Mutations in a minibinder directed at a bacterial DUF4446 domain-containing protein

The target is a DUF4446 domain-containing protein from Bacteria.

Target sequence: MFIFKKETKIPENLGEILERFQRLDERIEKLSRKLDELELKGRKHIQKIGVVRFNPFKDVGGNQSFSVAILDEDDNGVVVTGLYSREGNRIYAKPIKNGNSSFQLSEEELRAIEESSGGNQKNKNNQAAK

Starting binder sequence: GDPPPFTRQFRRVLRALLRLAAAAGDSADLAELVVEVVERMGEFDDDDRSSVDRFAEAAEVVLEEREQ

Predicted complex (target, then binder):
């Protein structure tokens, strides 16, 4: 005698059990897609900042020139460079996509991108060079 | 040694840039805001104003419009 067929929480037959497994599979798939979506959104947030200070001109001390990279986990964002000189200060901004730009990047701008990844990616690249 | 503090003009630009980054929803939005700032710099182009000052002033306009 099947005592389960009249109660809600205990499966009464094989068909009901299989239906519950199917519903669980659907919920797992939905949660997995949501986790993937959240991870993708997290990668697009600004997470990395690198700053390099330099002096391209010897007539002024203090390393007042800078390049700053502001990037997400996929290396998308911007690099902004300020040049300090006696003839006038200049500011440049370049969009960055996948660590690259349609504008030519200076040595200091490339270093700012590297610094935005910190020791983690720098150490990783050094180890990977073996 | 640490390097000396940035000049007042560069501190103003860096603060503006941080405010743009904080206002941006993500990296693509930040890139769009910065492009808009650069485009707006032309609105301040009719005197001896440096590109640094124009950037900072344009950024304040963009930030103010974003708050509305």
């Amino acid at each position: 005698m099947f005592i389960f067929k009249k109660e809600t929480k205990i499966p009464e037959n094989l068909g009901e059990i299989l239906e519950r497994f199917q519903r669980l599979d659907e919920r797992i798939e939905k949660l997995s897609r949501k986790l993937d979506e959240l991870e993708l959104k997290g990668r697009k947030h600004i997470q990395k900042i690198g700053v390099v200070r330099f002096n391209p001109f010897k007539d002024v001390g203090g390393n007042q020139s800078f390049s700053v990279a502001i990037l997400d986990e996929d290396d998308n964002g911007v690099v902004v460079t300020g040049l300090y000189s006696r003839e006038g200060n200049r500011i440049y901004a370049k969009p960055i996509k996948n660590g690259n730009s349609s504008f030519q990047l200076s040595e200091e701008e490339l270093r700012a991108i590297e610094e935005s990844s910190g020791g983690n990616q720098k150490n990783k690249n050094n180890q990977a060079a073996k | 040694g640490d390097p000396p503090p940035f000049t007042r003009q560069f501190r103003r630009v860096l603060r503006a840039l941080l405010r743009l980054a904080a206002a941006a929803g993500d990296s693509a939005d930040l890139a769009e805001l910065v492009v808009e700032v650069v485009e707006r710099m032309g609105e301040f182009d009719d005197d001896d104003r440096s590109s640094v000052d124009r950037f900072a002033e344009a950024a304040e306009v963009v930030l103010e419009e974003r708050e509305q």

All structures are computer models, and effects on binding are predicted from their interfaces rather than measured.

The first candidate carries P5Q, D26F and S27Q. Binder Pro5 makes a backbone hydrogen bond to target Gln64, Asp26 contacts target Lys44, and Ser27 hydrogen-bonds to target Lys44 and Asp72. It is expected to be a much weaker binder. Gln5 leaves the target, and although Phe26 and Gln27 keep Lys44, the Asp72 hydrogen bond disappears. Glutamine may be too long for position 27.

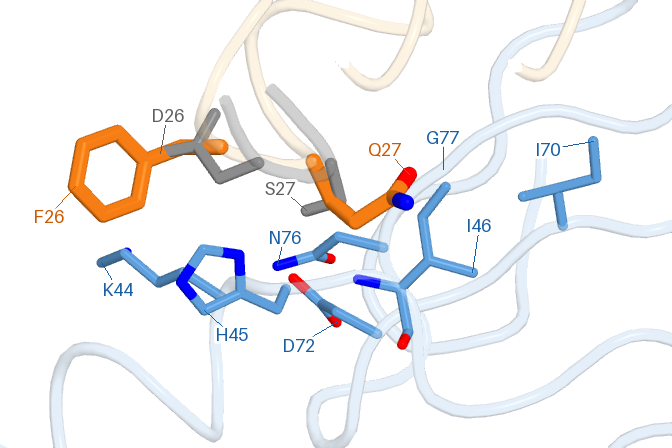
S27Q and D26F near target Lys44 and Asp72, with old side chains gray, new ones orange and target residues blue. The close-ups each come from a single predicted structure, whose polar contacts are dashed; the discussion ignores those that don't recur across predictions.

L14F, L17H and A21F alter the binder's first helix, where Leu14 touches target Phe66, Leu17 touches Val80 and Ala21 grazes Ile46. Together they are predicted to diminish binding sharply. No reliable placement emerges, perhaps because three rings crowd this hydrophobic face.

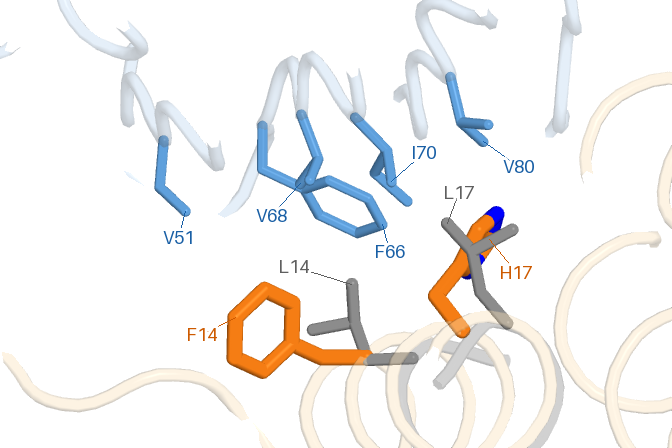
L17H and L14F near target Phe66, Val68 and Val80.

The next candidate combines T7A, F10P and L17Y. Binder Thr7 contacts target Gln64 and Tyr84, Phe10 lies against a patch including Phe66, and Leu17 meets Val80. The set is predicted to be highly damaging. Its position is uncertain, and a proline within the helix plausibly disrupts the backbone.

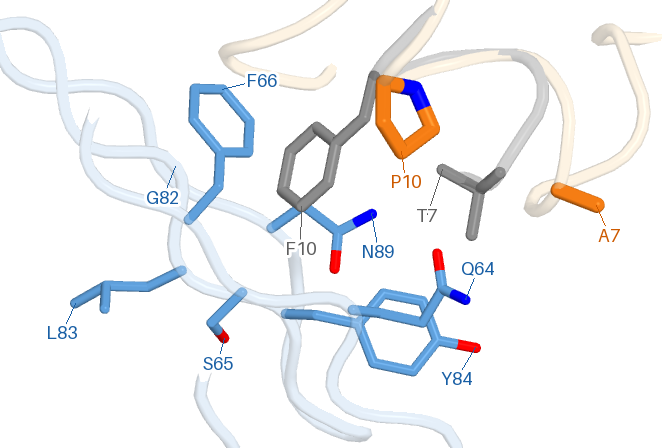
F10P and T7A, overlaid on the baseline pose, near target Gln64, Phe66 and Tyr84.

P5Q is paired with S51P, in the binder's third helix, where Ser51 hydrogen-bonds to the backbone of target Asn89 and Ile91. The pair is predicted to strengthen binding and becomes the baseline. The binder shifts: Pro51 rests against both residues, Gln5 makes no lasting contact, and Phe10 and Val13 gain target Val51 and Phe66, respectively. Proline may suit the start of this helix, though its effect is not isolated.

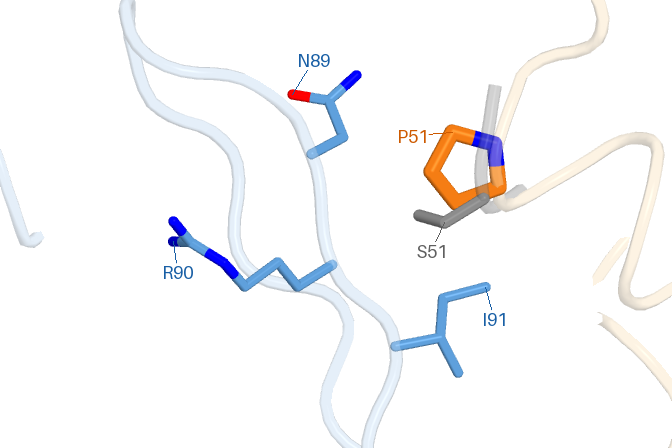
S51P beside target Asn89, Arg90 and Ile91, with the old binder overlaid on the new pose.

G1Y, F6E and V34Y follow. Binder Gly1 has no stable contact, Phe6 leans on target Arg53 and Gln64, and Val34 touches target Val78. A far weaker binder is expected. The model finds no convincing arrangement; losing the ring at 6 or adding bulk at 34 could be responsible.

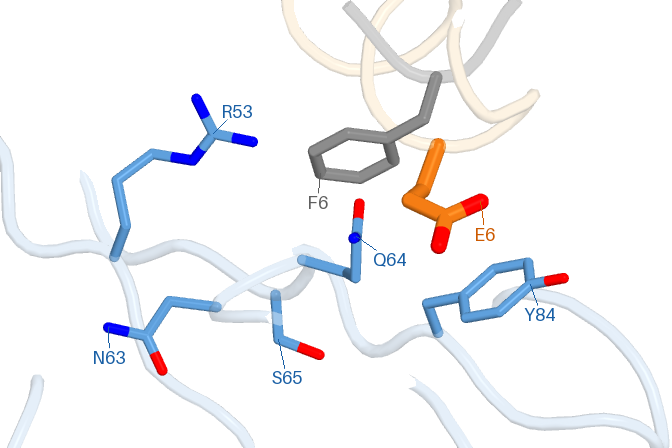
F6E near target Arg53 and Gln64.

Another candidate makes L17K, A31P and V34F. Binder Leu17 now covers target Val68, Ile70 and Val80, Ala31 brushes Pro95, and Val34 meets Val78. These mutations are predicted to weaken binding greatly, leaving the complex undefined. A buried charge, a helical proline and an oversized ring are all possible causes.

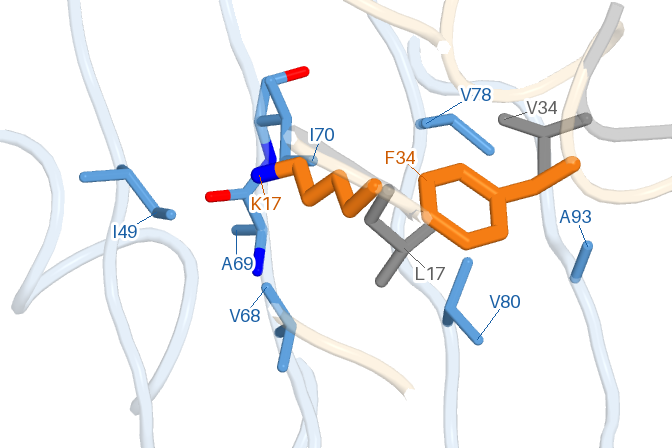
L17K and V34F, overlaid on the baseline pose, near target Val68, Ile70, Val78 and Val80.

L17Y and V34I enlarge the same binder leucine and valine, over target Val68, Ile70, Val80 and Val78. The combination is predicted to be severely damaging. No dependable pose results, and the bulky, polar-tipped tyrosine seems a likelier cause than the conservative isoleucine.

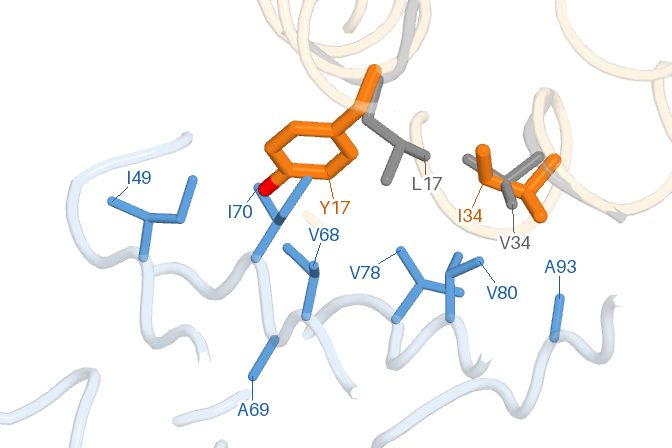
L17Y and V34I, overlaid on the baseline pose, near target Ile70, Val78 and Val80.

L17K is next combined with D26E, at a binder loop residue that only skims target His45. This candidate is expected to be a much weaker binder, and its placement is unresolved. Since D26E is mild and peripheral, the likely cost is putting lysine against the hydrophobic patch that Leu17 covers.

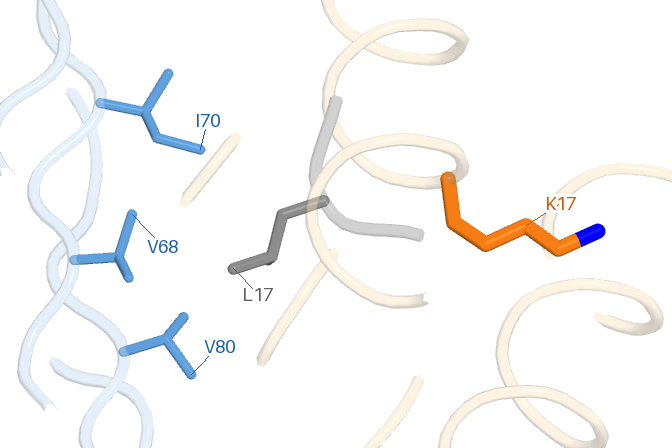
L17K, overlaid on the baseline pose, facing target Val68, Ile70 and Val80.

P3E, F10L and S27A come next. Binder Pro3 makes no lasting contact, Phe10 touches target Val51, Phe66 and Val68, and Ser27 sits against Asn76 while hydrogen-bonding to Asp72. The trio is predicted to boost binding and is carried forward as the baseline. Glu3 stays free, Leu10 keeps Val51 and Phe66, and binder Leu14 picks up Val68. Ala27 retains both neighbors without the hydrogen bond. The smaller side chains may let the helices settle better, but the credit cannot be divided.

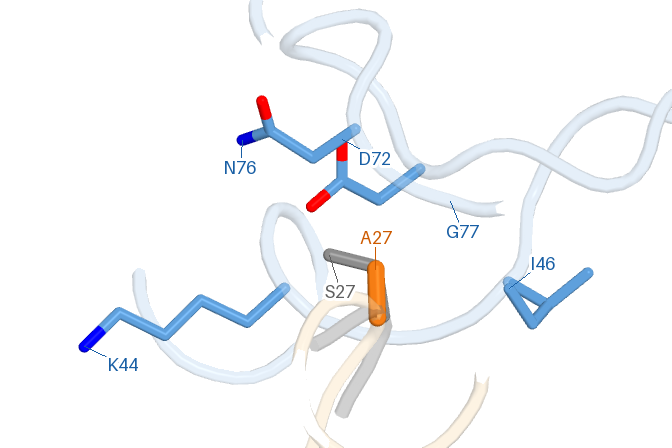
S27A beside target Asp72 and Asn76.

A27D and P51A replace binder Ala27, against target Asp72 and Asn76, and Pro51, against target Asn89, Arg90 and Ile91. They are predicted to diminish binding markedly. The binder moves, with Ala51 keeping its partners while Asp27 loses its own, which suggests repulsion from Asp72.

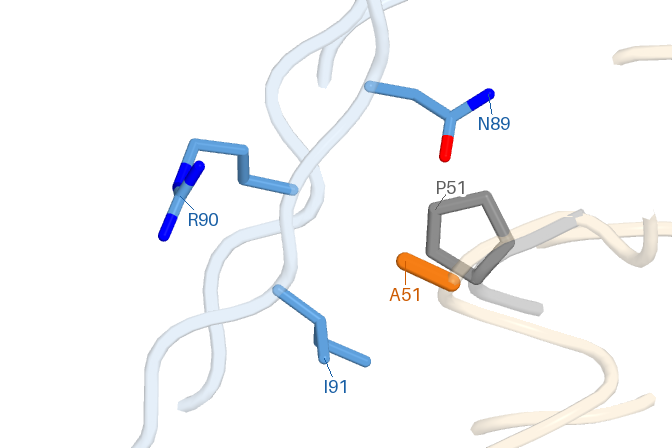
P51A beside target Asn89, Arg90 and Ile91.

In the binder's second helix, L30K and A31G alter Leu30, which touches target Ile46, Ile70 and Val78, and Ala31, which touches Pro95. The pair is predicted to weaken binding. Lys30 forms a salt bridge with target Asp72 and a hydrogen bond to the Lys44 backbone, but gives up Ile70 and Val78, and Gly31 hardly reaches the target. The polar gains apparently do not repay the lost packing, and glycine may also loosen the helix.

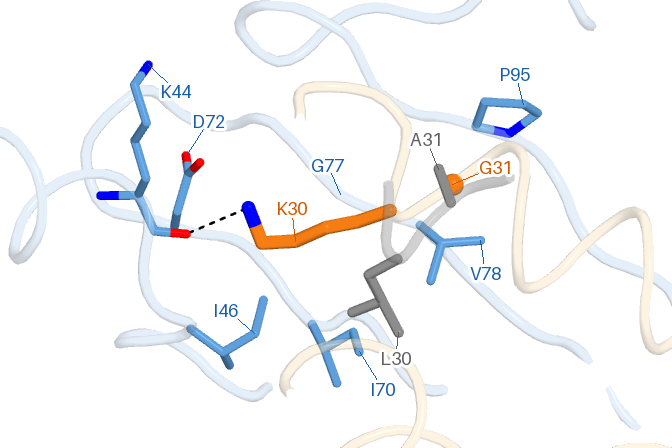
L30K and A31G near target Lys44, Ile70, Asp72, Val78 and Pro95.

S50T and V52T affect binder residues with no consistent target contact. They are predicted to be tolerated, with essentially no change, and the baseline stays. Thr50 remains free and Thr52 only grazes target Ile91, so little seems to depend on either substitution.

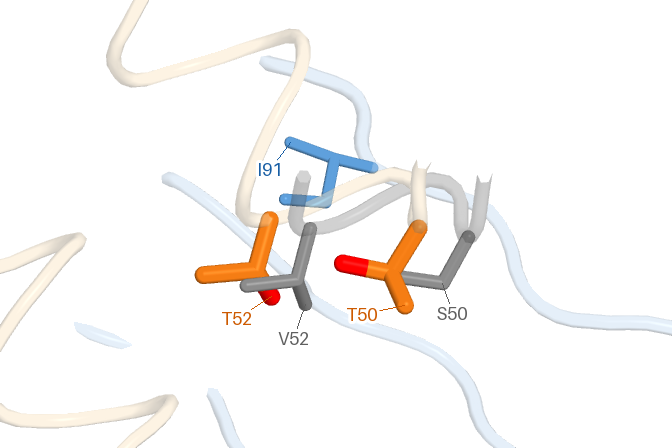
V52T and S50T near target Ile91.

A28E and V38A change binder Ala28, which has no regular partner, and Val38, which rests on target Tyr92. The result is expected to be a weaker binder. Neither new residue holds a contact, so the loss probably reflects alanine falling short of Tyr92.

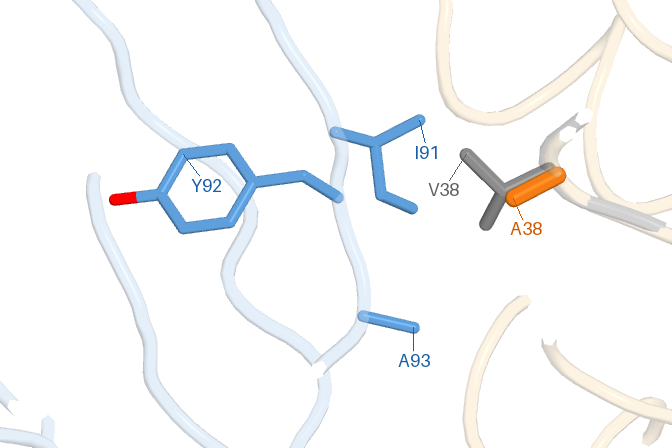
V38A near target Tyr92.

The following candidate has L17N, A27S and M41L. Binder Leu17 spans target Val68, Ile70 and Val80, Ala27 adjoins Asp72, and Met41 contacts Ile91. The mutations are predicted to diminish binding strongly. Ser27 restores hydrogen bonds to Lys44 and Asp72, but Asn17 keeps only Ile70 and Leu41 scarcely reaches Ile91. Serine served in earlier baselines, so reduced hydrophobic contact is the likelier explanation.

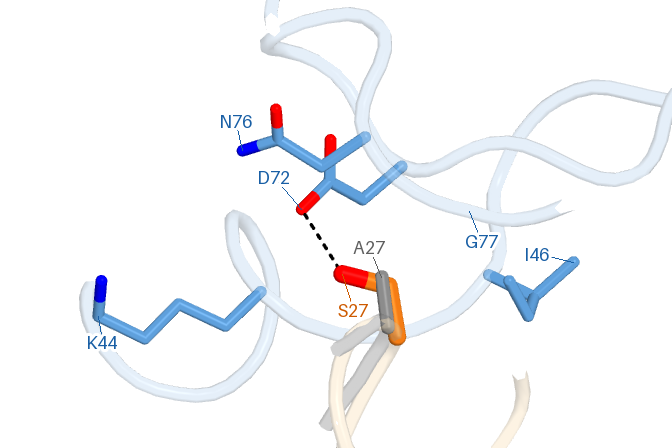
A27S beside target Lys44, Asp72 and Asn76.

A27E and F55A replace the binder alanine next to target Asp72 and the phenylalanine on target Ile91. This pairing is predicted to be very damaging. No trustworthy pose is found, consistent with charge repulsion at 27, lost packing at 55, or both.

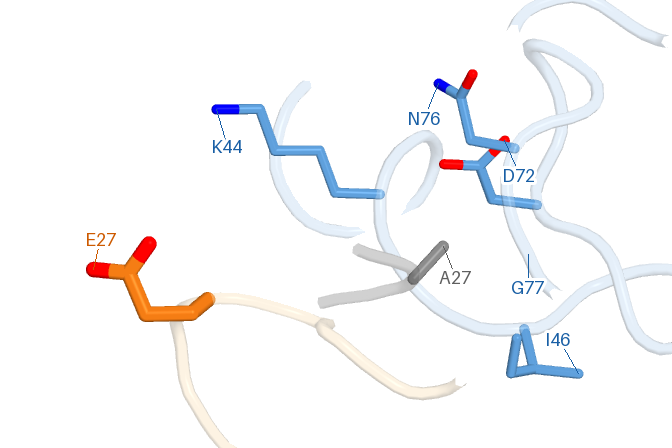
A27E, overlaid on the baseline pose, near target Asp72 and Asn76.

F6A, L17Y and A31L involve binder Phe6, on target Arg53, Gln64 and Phe66, Leu17, on its hydrophobic patch, and Ala31, on target Pro95. A substantially weaker binder is expected. The interface is unresolved, and because L17Y has twice accompanied large predicted losses, the other two mutations cannot be judged.

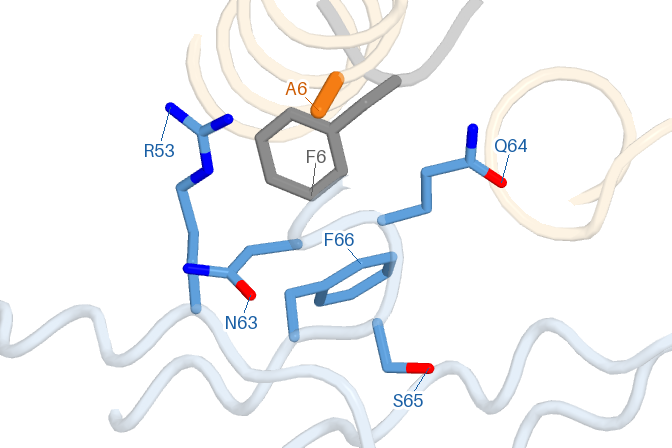
F6A near target Arg53, Gln64 and Phe66.

L14F and V35W put aromatic rings in place of binder Leu14, on target Val68, and Val35, on target Pro95. They are predicted to weaken binding. Phe14 keeps Val68 and adds Ile49, while Trp35 trades Pro95 for Phe103. The contacts alone do not explain the decline.

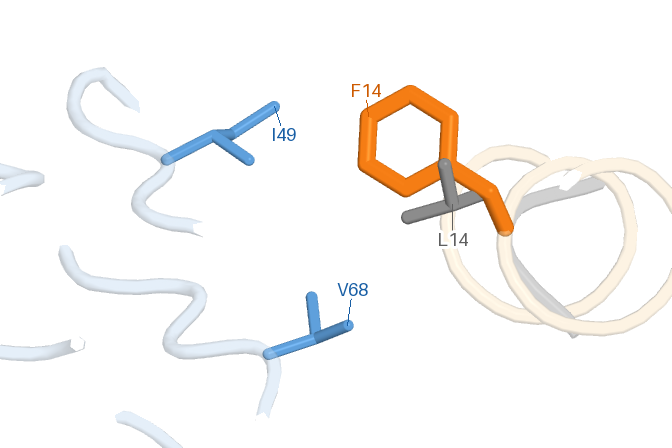
L14F beside target Ile49 and Val68.

L17A, D26G and L30D replace binder Asp26, which brushes target Lys44, and two leucines that between them cover target Ile46, Val68, Ile70, Val78 and Val80. The set is predicted to be extremely damaging. The binder has no settled position, probably because so much hydrophobic contact is removed at once.

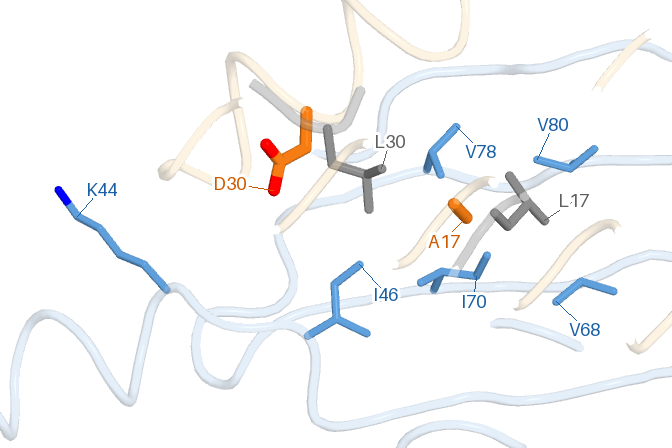
L17A and L30D near target Ile46, Ile70, Val78 and Val80.

The best design overall carries P3E, P5Q, F10L, S27A and S51P. It has a confidently modelled interface and is expected to be a much stronger binder than the starting design.

Final binder sequence: GDEPQFTRQLRRVLRALLRLAAAAGDAADLAELVVEVVERMGEFDDDDRSPVDRFAEAAEVVLEEREQ

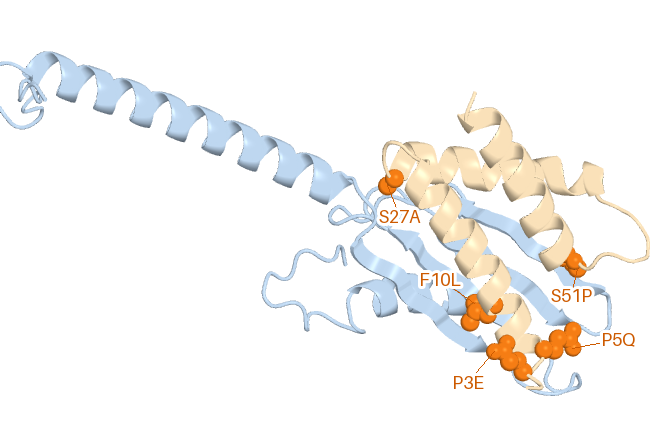
The final complex, with the target pale blue, the binder pale orange and side chains that differ from the start as orange spheres.

For this target, the predictions favor medium-sized hydrophobic side chains against its strands. Binder Leu10, Val13 and Leu14 cover target Val51, Phe66 and Val68, while Leu17, Leu30 and Val34 cover Ile46, Val68, Ile70, Val78 and Val80. Every candidate replacing Leu17 is predicted to bind far more weakly, although each carries other mutations too. Around this center, the models favor keeping Phe6 by target Arg53, Ala31 and Val35 on Pro95, Val38 on Tyr92, and Met41, Pro51 and Phe55 on Ile91. Position 27 appears to need a small, uncharged residue beside target Asp72. The predictions argue against acids there, against extra aromatic bulk or prolines within the contacting helices, and against exchanging hydrophobic contact for hydrogen bonds or salt bridges.